The target was a SnoaL-like domain-containing protein.

Target sequence: MTTTPAIIQRYFELAPGQDTEAYFALFADDALVEDEGAEHKGIDAIRGWRTEVPPVEYTITDVEPVGDGVVVTCTITGDFPGSPFAGLKHHFEEFDENHVRVLRIRP

Starting antibody Fv, numbered sequentially along each chain: VH: QVQLVQSGAEVKKPGSSVKVSCKASGYIFTDFEISWVRQAPGQGLEWIGGIRPFNDKTNYNAKFQGRVTITVDKSTTTAYMELSSLRSEDTAVYFCARAKSLLYDRGMDVWGQGTTVTVSS VL: DIQMTQSPSSLSASVGDRVTITCKASQSVKKYLAWYQQKPGKAPKFLIYAASKLESGVPDRFSGSGSGTDFTLTISSLQPEDFATYFCQQLRNDPFTFGQGTKLEIK

Co-folded model of the target and the binder:
Amino acid sequence: MTTTPAIIQRYFELAPGQDTEAYFALFADDALVEDEGAEHKGIDAIRGWRTEVPPVEYTITDVEPVGDGVVVTCTITGDFPGSPFAGLKHHFEEFDENHVRVLRIRP
Amino acid sequence: QVQLVQSGAEVKKPGSSVKVSCKASGYIFTDFEISWVRQAPGQGLEWIGGIRPFNDKTNYNAKFQGRVTITVDKSTTTAYMELSSLRSEDTAVYFCARAKSLLYDRGMDVWGQGTTVTVSS
Amino acid sequence: DIQMTQSPSSLSASVGDRVTITCKASQSVKKYLAWYQQKPGKAPKFLIYAASKLESGVPDRFSGSGSGTDFTLTISSLQPEDFATYFCQQLRNDPFTFGQGTKLEIK
């Protein structure tokens, strides 16, 4: 069916892991991440944002092309109050084979 | 202006049920969890349960399990709490409140004005 | 259930005083701890989240500290509007229990 783009596969491989520099290398220097209703613009803000996020494990339940982007639906688990949270969506709105430029994380 | 507006005071007999409403406005209703908290006269705060409106998932304080039902109506952005088999010790002010976020920072940042429920013969 | 015990149950203080209220959890709640202020006949007002982060619009004379089981709310210079009852709430595990409250009265 639809093949998940390699950059997005790498995102979910790196997101729970310990190699934080490889994770941040996924983002363009001018990237935007929205999470929990707040926007984090540029790589310095994204680094700050990620240090505040607790460890999260992902179970992907759907991958859907939407326009020129991709929406990944997942269940997240971890030692945080909202766990488990099913139906969390990662909207990869702008990306190329090397970098994510716009990511929005929403229910 | 984020706002939660609750239904008016209720006087109930023991053994009956009460259903309190909580109308939300000024924000995207499905982006936040709604909780219910009560406060008996002169007492502290007691968490009853909560609901995630986007998928109707509920969690309840086991103390109330079997007597409480929390629901939402997304079309009217209204949450409801129904408590059955009322007893005099259920006399309290009942609050609805919005959790600050769905995941990490779940403190209750916006509260309704409270609904007084009096249970007496 | 996680029990939350506040100390003291009540205290008297004067305008300008530094006030400290403590909250102890029966087991670790990590940083998932909130503080609220409540005046008679009113709903609680959100002050502090994640043990130490100040909610928008809350005066900076309020501060929170601690993690795990021991938490403190401090008011650095008490104002007339600060006379109220203060509650902590753990938000790590349901049921999301409150402390019994600390009534702060004018001396």
């Amino acid at each position: 069916m639809t093949t998940t783009p390699a950059i997005i596969q790498r995102y979910f491989e790196l997101a729970p892991g310990q190699d934080t520099e490889a994770y941040f290398a996924l983002f363009a220097d001018d990237a935007l991440v929205e999470d929990e209703g707040a926007e984090h613009k540029g790589i310095d803000a994204i680094r700050g944002w990620r240090t505040e996020v607790p460890p999260v494990e992902y179970t992907i339940t759907d991958v859907e092309p939407v326009g020129d982007g991709v929406v990944v639906t997942c269940t997240i688990t971890g030692d945080f109050p909202g766990s488990p949270f099913a139906g969390l969506k990662h909207h990869f709105e702008e990306f190329d084979e090397n970098h994510v430029r716009v990511l929005r994380i929403r229910p | 202006q984020v706002q939660l507006v609750q239904s008016g005071a209720e006087v109930k007999k023991p053994g009956s049920s009460v259903k309190v409403s909580c109308k939300a406005s000024g924000y995207i209703f499905t982006d936040f969890e709604i909780s219910w908290v009560r406060q008996a006269p002169g007492q502290g705060l007691e968490w009853i349960g909560g609901i995630r409106p986007f998928n109707d998932k509920t969690n309840y304080n086991a103390k109330f399990q079997g007597r409480v039902t929390i629901t939402v109506d997304k079309s009217t952005t209204t949450a409801y709490m129904e408590l059955s088999s009322l007893r005099s010790e259920d006399t309290a002010v009942y609050f609805c409140a919005r959790a600050k976020s769905l995941l990490y920072d779940r403190g209750m940042d916006v509260w309704g004005q409270g609904t007084t429920v009096t249970v007496s013969s | 259930d996680i029990q939350m015990t506040q100390s003291p149950s009540s205290l008297s203080a004067s305008v300008g005083d530094r006030v400290t209220i403590t909250c102890k959890a029966s087991q670790s709640v990590k940083k998932y701890l909130a503080w609220y202020q409540q005046k008679p006949g009113k709903a609680p007002k959100f002050l502090i989240y994640a043990a130490s982060k100040l909610e928008s619009g809350v005066p900076d004379r309020f501060s929170g500290s601690g993690s795990g089981t021991d938490f403190t709310l401090t008011i650095s210079s008490l104002q007339p509007e600060d006379f109220a009852t203060y509650f902590c709430q753990q938000l790590r595990n349901d049921p999301f229990t409150f402390g019994q409250g600390t009534k702060l009265e004018i001396k």

All structures and binding outcomes described here came from computational prediction, and none was measured.

## Variant 1

VH L102->F, in CDR-H3, left predicted binding essentially unchanged. The leucine had rested against target F85 and P107. Phenylalanine kept both, reached target L88 and R106, and formed a backbone hydrogen bond to target E36. These additions may have been offset by VH D31 approaching the like-charged target E34 and VH R52 losing its hydrogen bond to target G82. The change was not kept.

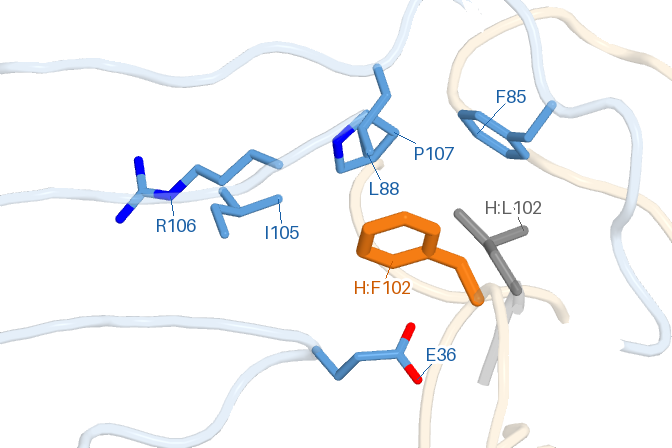
VH L102->F beside target E36, F85, L88, R106 and P107, with the old side chain gray, the new one orange and target residues blue. These views use one predicted model apiece and draw its polar contacts as dashes; the text counts only contacts that most of the models share.

## Variant 2

Pairing VH L102->F with VH L103->I ranked about level with the starting design, which remained the running best. VH F102 touched the same residues as the leucine. At VH 103, isoleucine added target F80 and L88 to the existing contacts with I76 and F85, but gave up backbone hydrogen bonds to target E36 and G82. The trade appeared roughly even, despite a new salt bridge from VH D31 to target R106.

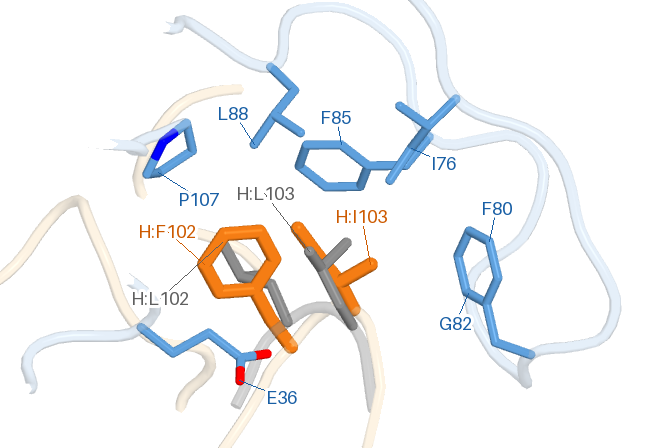
VH L102->F and L103->I among target E36, I76, F80, G82, F85 and L88.

## Variant 3

The calculation was indifferent to VH R52->I in CDR-H2, and the change was set aside. Arginine had hydrogen-bonded to the backbone of target G82 and P84 and leaned on F85, whereas isoleucine made no lasting contact. Those interactions therefore seemed to contribute little on balance.

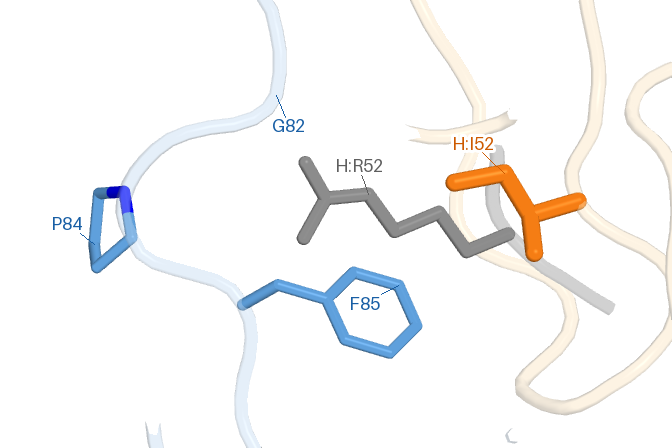
VH R52->I near target G82, P84 and F85.

## Variant 4

Together, VH I28->Y, L102->F and L103->V were predicted to improve binding and became the running best. In CDR-H1, the tyrosine met target R106, where isoleucine had lacked a stable partner. VH F102 added target E36 and L88 to its neighbors, while the smaller VH V103 sat against target I76, F80 and F85 without the leucine's backbone hydrogen bonds. VH D31 again formed a salt bridge with target R106. Comparison with variant 2 pointed to the tyrosine, the valine or both, but could not separate them.

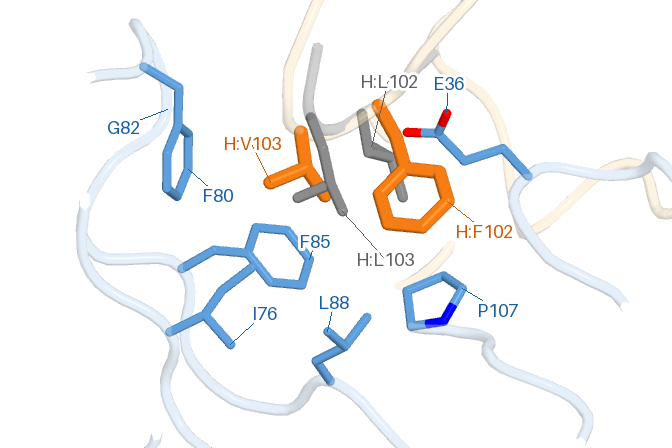
VH L102->F and L103->V with target E36, I76, F80, F85, L88 and P107.

## Variant 5

VH D31->F with VH F54->S brought a large predicted loss and was discarded. The aspartate had paired with target R106, and the CDR-H2 phenylalanine had covered target F85 and P107. Removing a complementary charge and a nonpolar surface together may have been costly, but the variant could not be placed reliably, so its new contacts were unknown.

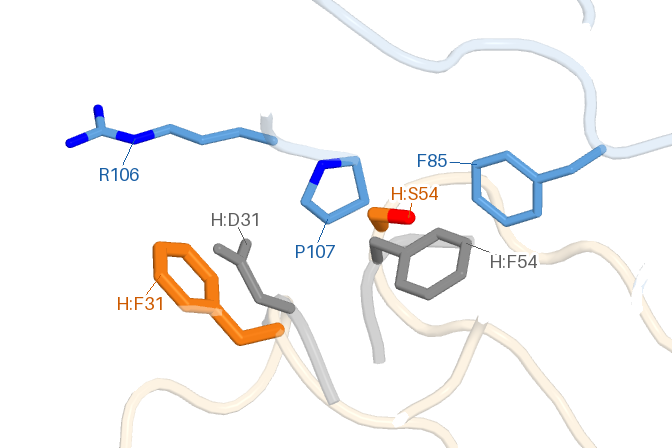
VH D31->F and F54->S with target F85, R106 and P107.

## Variant 6

VH F32->L and F54->G made little predicted difference and were not retained. The rings had contacted target E36 and target F85 and P107, respectively, and neither replacement engaged the target consistently. The VH D31 salt bridge also disappeared. New hydrogen bonds, from VH R52 to the backbone of target A86 and from the VH V103 backbone to target E36, may have compensated.

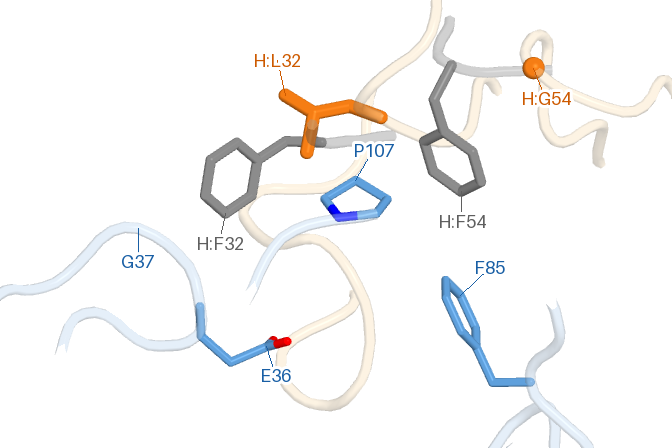
VH F32->L and F54->G near target E36, G37, F85 and P107.

## Variant 7

The combination of VH D31->K, VH Y104->A and VL Y32->H ranked far worse than the running best. Previously, VH Y104 had lain against target E36, P54, I76 and F80, while VL Y32 had hydrogen-bonded to the backbone of target D79 and touched F80 and P81. Lost aromatic surface, or repulsion between the lysine and target R106, could have been responsible, although no dependable model of the complex emerged.

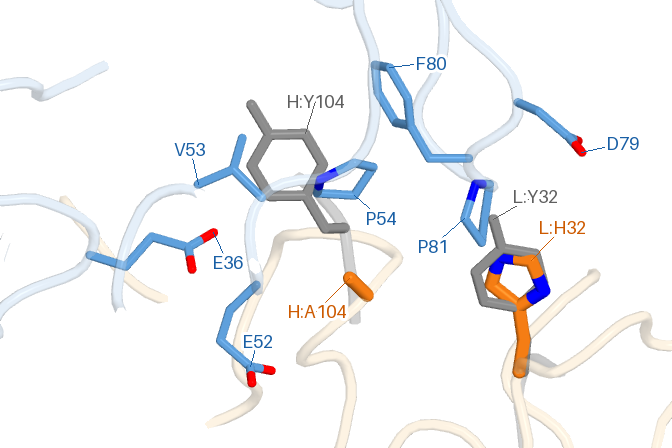
VH Y104->A and VL Y32->H, overlaid on the earlier design's pose, with target E36, P54, D79, F80 and P81.

## Variant 8

VH F32->M plus VL Y32->I was strongly disfavored by the calculation. The changes removed the VH ring beside target E36 and the CDR-L1 tyrosine beside target D79, F80 and P81, and the resulting binding geometry was uncertain. Because VH F32 had been replaced without penalty in variant 6, the VL change was the likelier cause, though it was not tested alone.

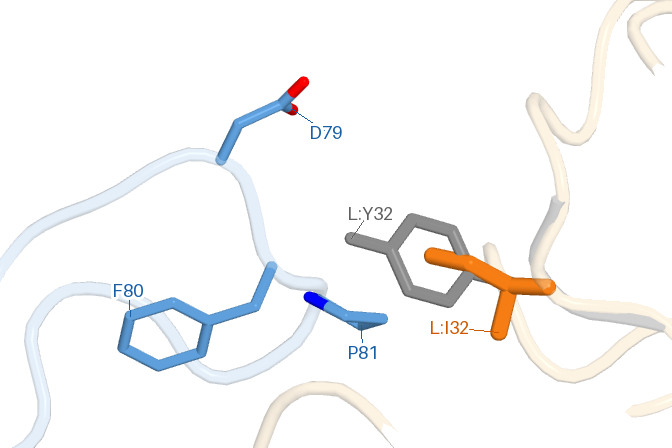
VL Y32->I, superimposed on the earlier design's pose, beside target D79, F80 and P81.

## Variant 9

VH S101->G gave a predicted gain and joined the running best. Serine had hydrogen-bonded to target E36, which glycine only grazed. In exchange, the backbones of VH F102, V103 and Y104 all formed hydrogen bonds to that glutamate. Glycine permits backbone angles that other residues resist, and it probably let CDR-H3 curl around the acidic group.

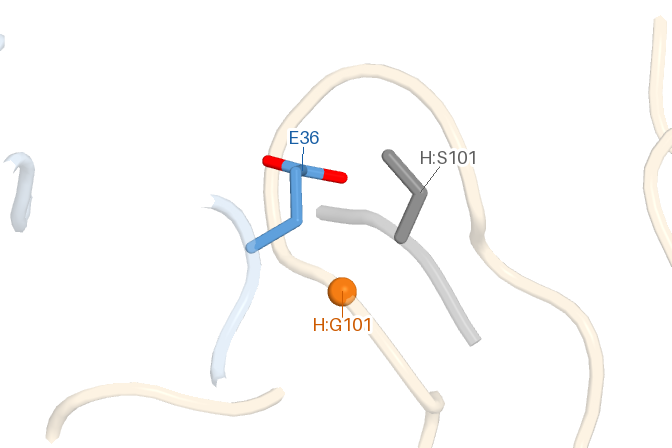
VH S101->G next to target E36.

## Variant 10

On its own, VH F54->I was predicted to diminish binding sharply. Phenylalanine had spanned target F85 and P107, but isoleucine merely brushed P107. The salt bridge from VH D31 to target R106 was lost, as was the contact of VH Y104 with target F80. A branched side chain may have fitted this surface poorly compared with a flat ring. Lost contacts alone did not explain the result, since glycine had been tolerated in the different background of variant 6.

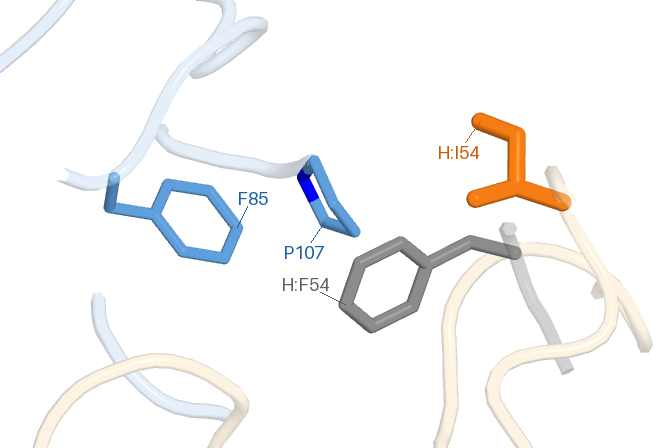
VH F54->I with target F85 and P107.

## Variant 11

A large predicted loss followed VH F54->G, VH Y104->R and VL L91->I. Glycine left target F85 and P107 without the ring. Arginine formed a salt bridge with target E36 and reached V53, but lacked the tyrosine's contacts with target P54 and F80. Either residue at VL 91 only skimmed target P81. The new charge pair apparently could not make up for the missing aromatic surfaces.

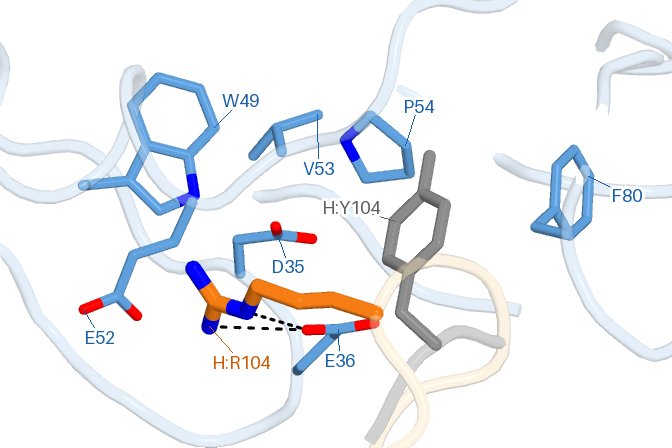
VH Y104->R among target D35, E36, V53, P54 and F80.

## Variant 12

VH F102->Y, Y104->S and D105->W were predicted to impair binding severely. The new tyrosine hydrogen-bonded to target D35, and tryptophan settled against target P54 and P81. Serine, however, kept none of the contacts of VH Y104, and the backbone hydrogen bonds from VH 102 through 105 to target E36 vanished. Disruption of that arrangement was a plausible cause.

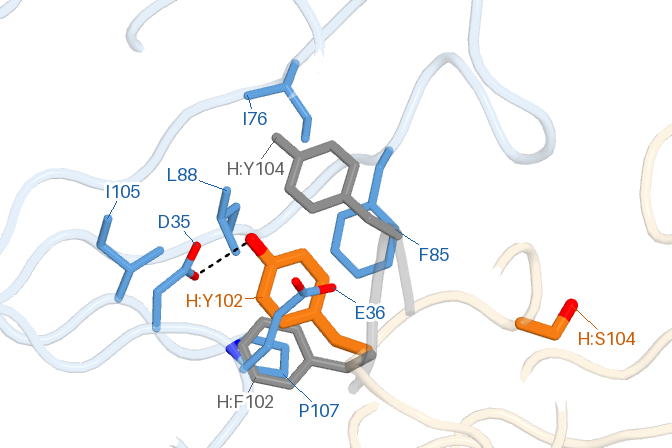
VH F102->Y and Y104->S with target D35, E36, F85, L88 and P107.

## Variant 13

VH D105->I with VH D109->A was favored by the calculation, and both changes entered the running best. VH D105 had made a backbone hydrogen bond to target E36 but also held a negative charge close to it. Isoleucine simply nestled against the glutamate, presumably relieving repulsion. VH Y104 gained a hydrogen bond to target D35 while leaving F80, and VH R106 met target P81. VH 109 had no persistent contact before or after, but an indirect contribution could not be excluded.

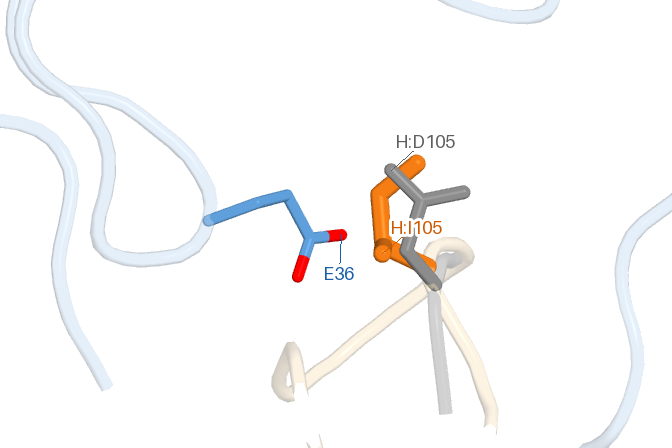
VH D105->I beside target E36.

## Variant 14

With VH F102->Y, Y104->R and I105->Y, the design ranked far worse. VH Y102 added hydrogen bonds to the target backbone at E36, G37 and I105 but left L88. Arginine bonded to the backbone of target E52, abandoning the tyrosine's bonds to target D35 and E36, and VH Y105 lay against target P81 and G82 instead of E36. The loop's partial withdrawal from the glutamate may have outweighed the new bonds.

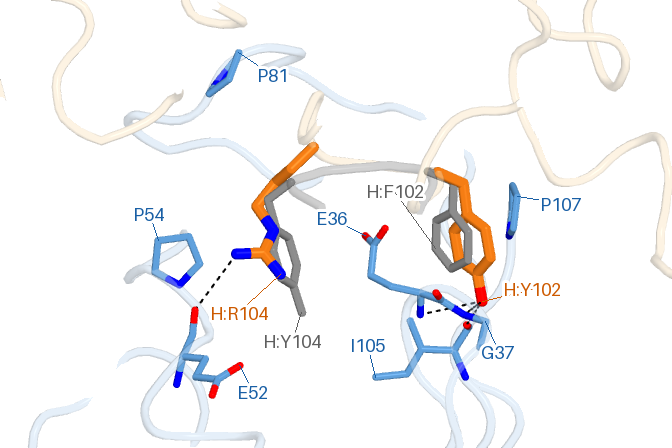
VH F102->Y and Y104->R near target E36, G37, E52, P54 and I105.

## Variant 15

The calculation heavily disfavored VH F102->N, V103->L and Y104->R. The small, polar asparagine lost target L88 and R106 and the backbone hydrogen bond to E36. Leucine traded target F80 for I76 and L88, and arginine again turned from target D35 and E36 toward E52. Loss of the aromatic side chains was a likely explanation, although the individual effects were unresolved.

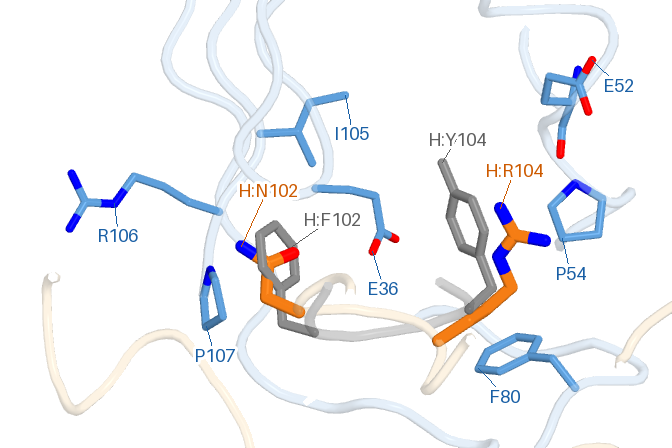
VH F102->N and Y104->R with target E36, E52, P54, F80, R106 and P107.

## Final design and target preferences

Variant 13 was the best overall and ranked far better than the start in predicted binding. It carried VH I28->Y, S101->G, L102->F, L103->V, D105->I and D109->A, with VL unchanged.

Final sequence: VH: QVQLVQSGAEVKKPGSSVKVSCKASGYYFTDFEISWVRQAPGQGLEWIGGIRPFNDKTNYNAKFQGRVTITVDKSTTTAYMELSSLRSEDTAVYFCARAKGFVYIRGMAVWGQGTTVTVSS VL: DIQMTQSPSSLSASVGDRVTITCKASQSVKKYLAWYQQKPGKAPKFLIYAASKLESGVPDRFSGSGSGTDFTLTISSLQPEDFATYFCQQLRNDPFTFGQGTKLEIK

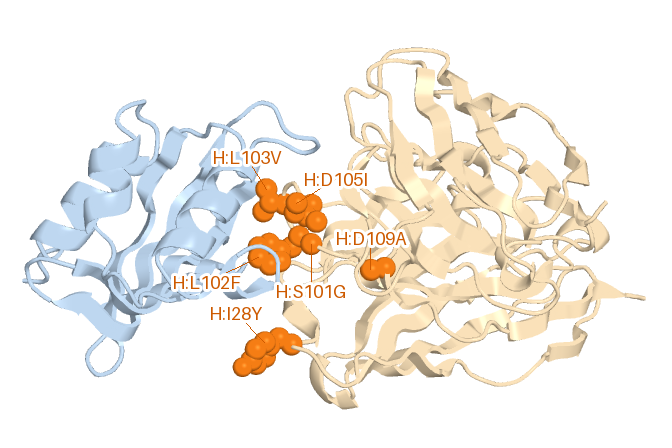
The final complex, with the target pale blue, the binder pale orange and side chains that differ from the start as orange spheres.

The predictions favored a CDR-H3 that held target E36 with its backbone and covered the surrounding nonpolar surface with its side chains. This meant glycine at VH 101, the only gain isolated to a single change, followed by phenylalanine at VH 102 against target L88 and P107, compact valine at VH 103 against target F80 and F85, tyrosine at VH 104 beside target D35 and P54, and an uncharged aliphatic residue at VH 105.

Around that loop, the preferred model placed aromatic rings at VH 28, VH 54 and VL 32, against target R106, F85 and P81, respectively. Complementary charges paired VH D31 with target R106, VL K30 with target D79, and VL K53 with target E52.

The predictions argued against isoleucine at VH 54 and, less directly, against an acidic side chain beside target E36. They also favored keeping VH Y104 and VL Y32: every variant that replaced either tyrosine showed a large predicted loss, although always alongside other changes.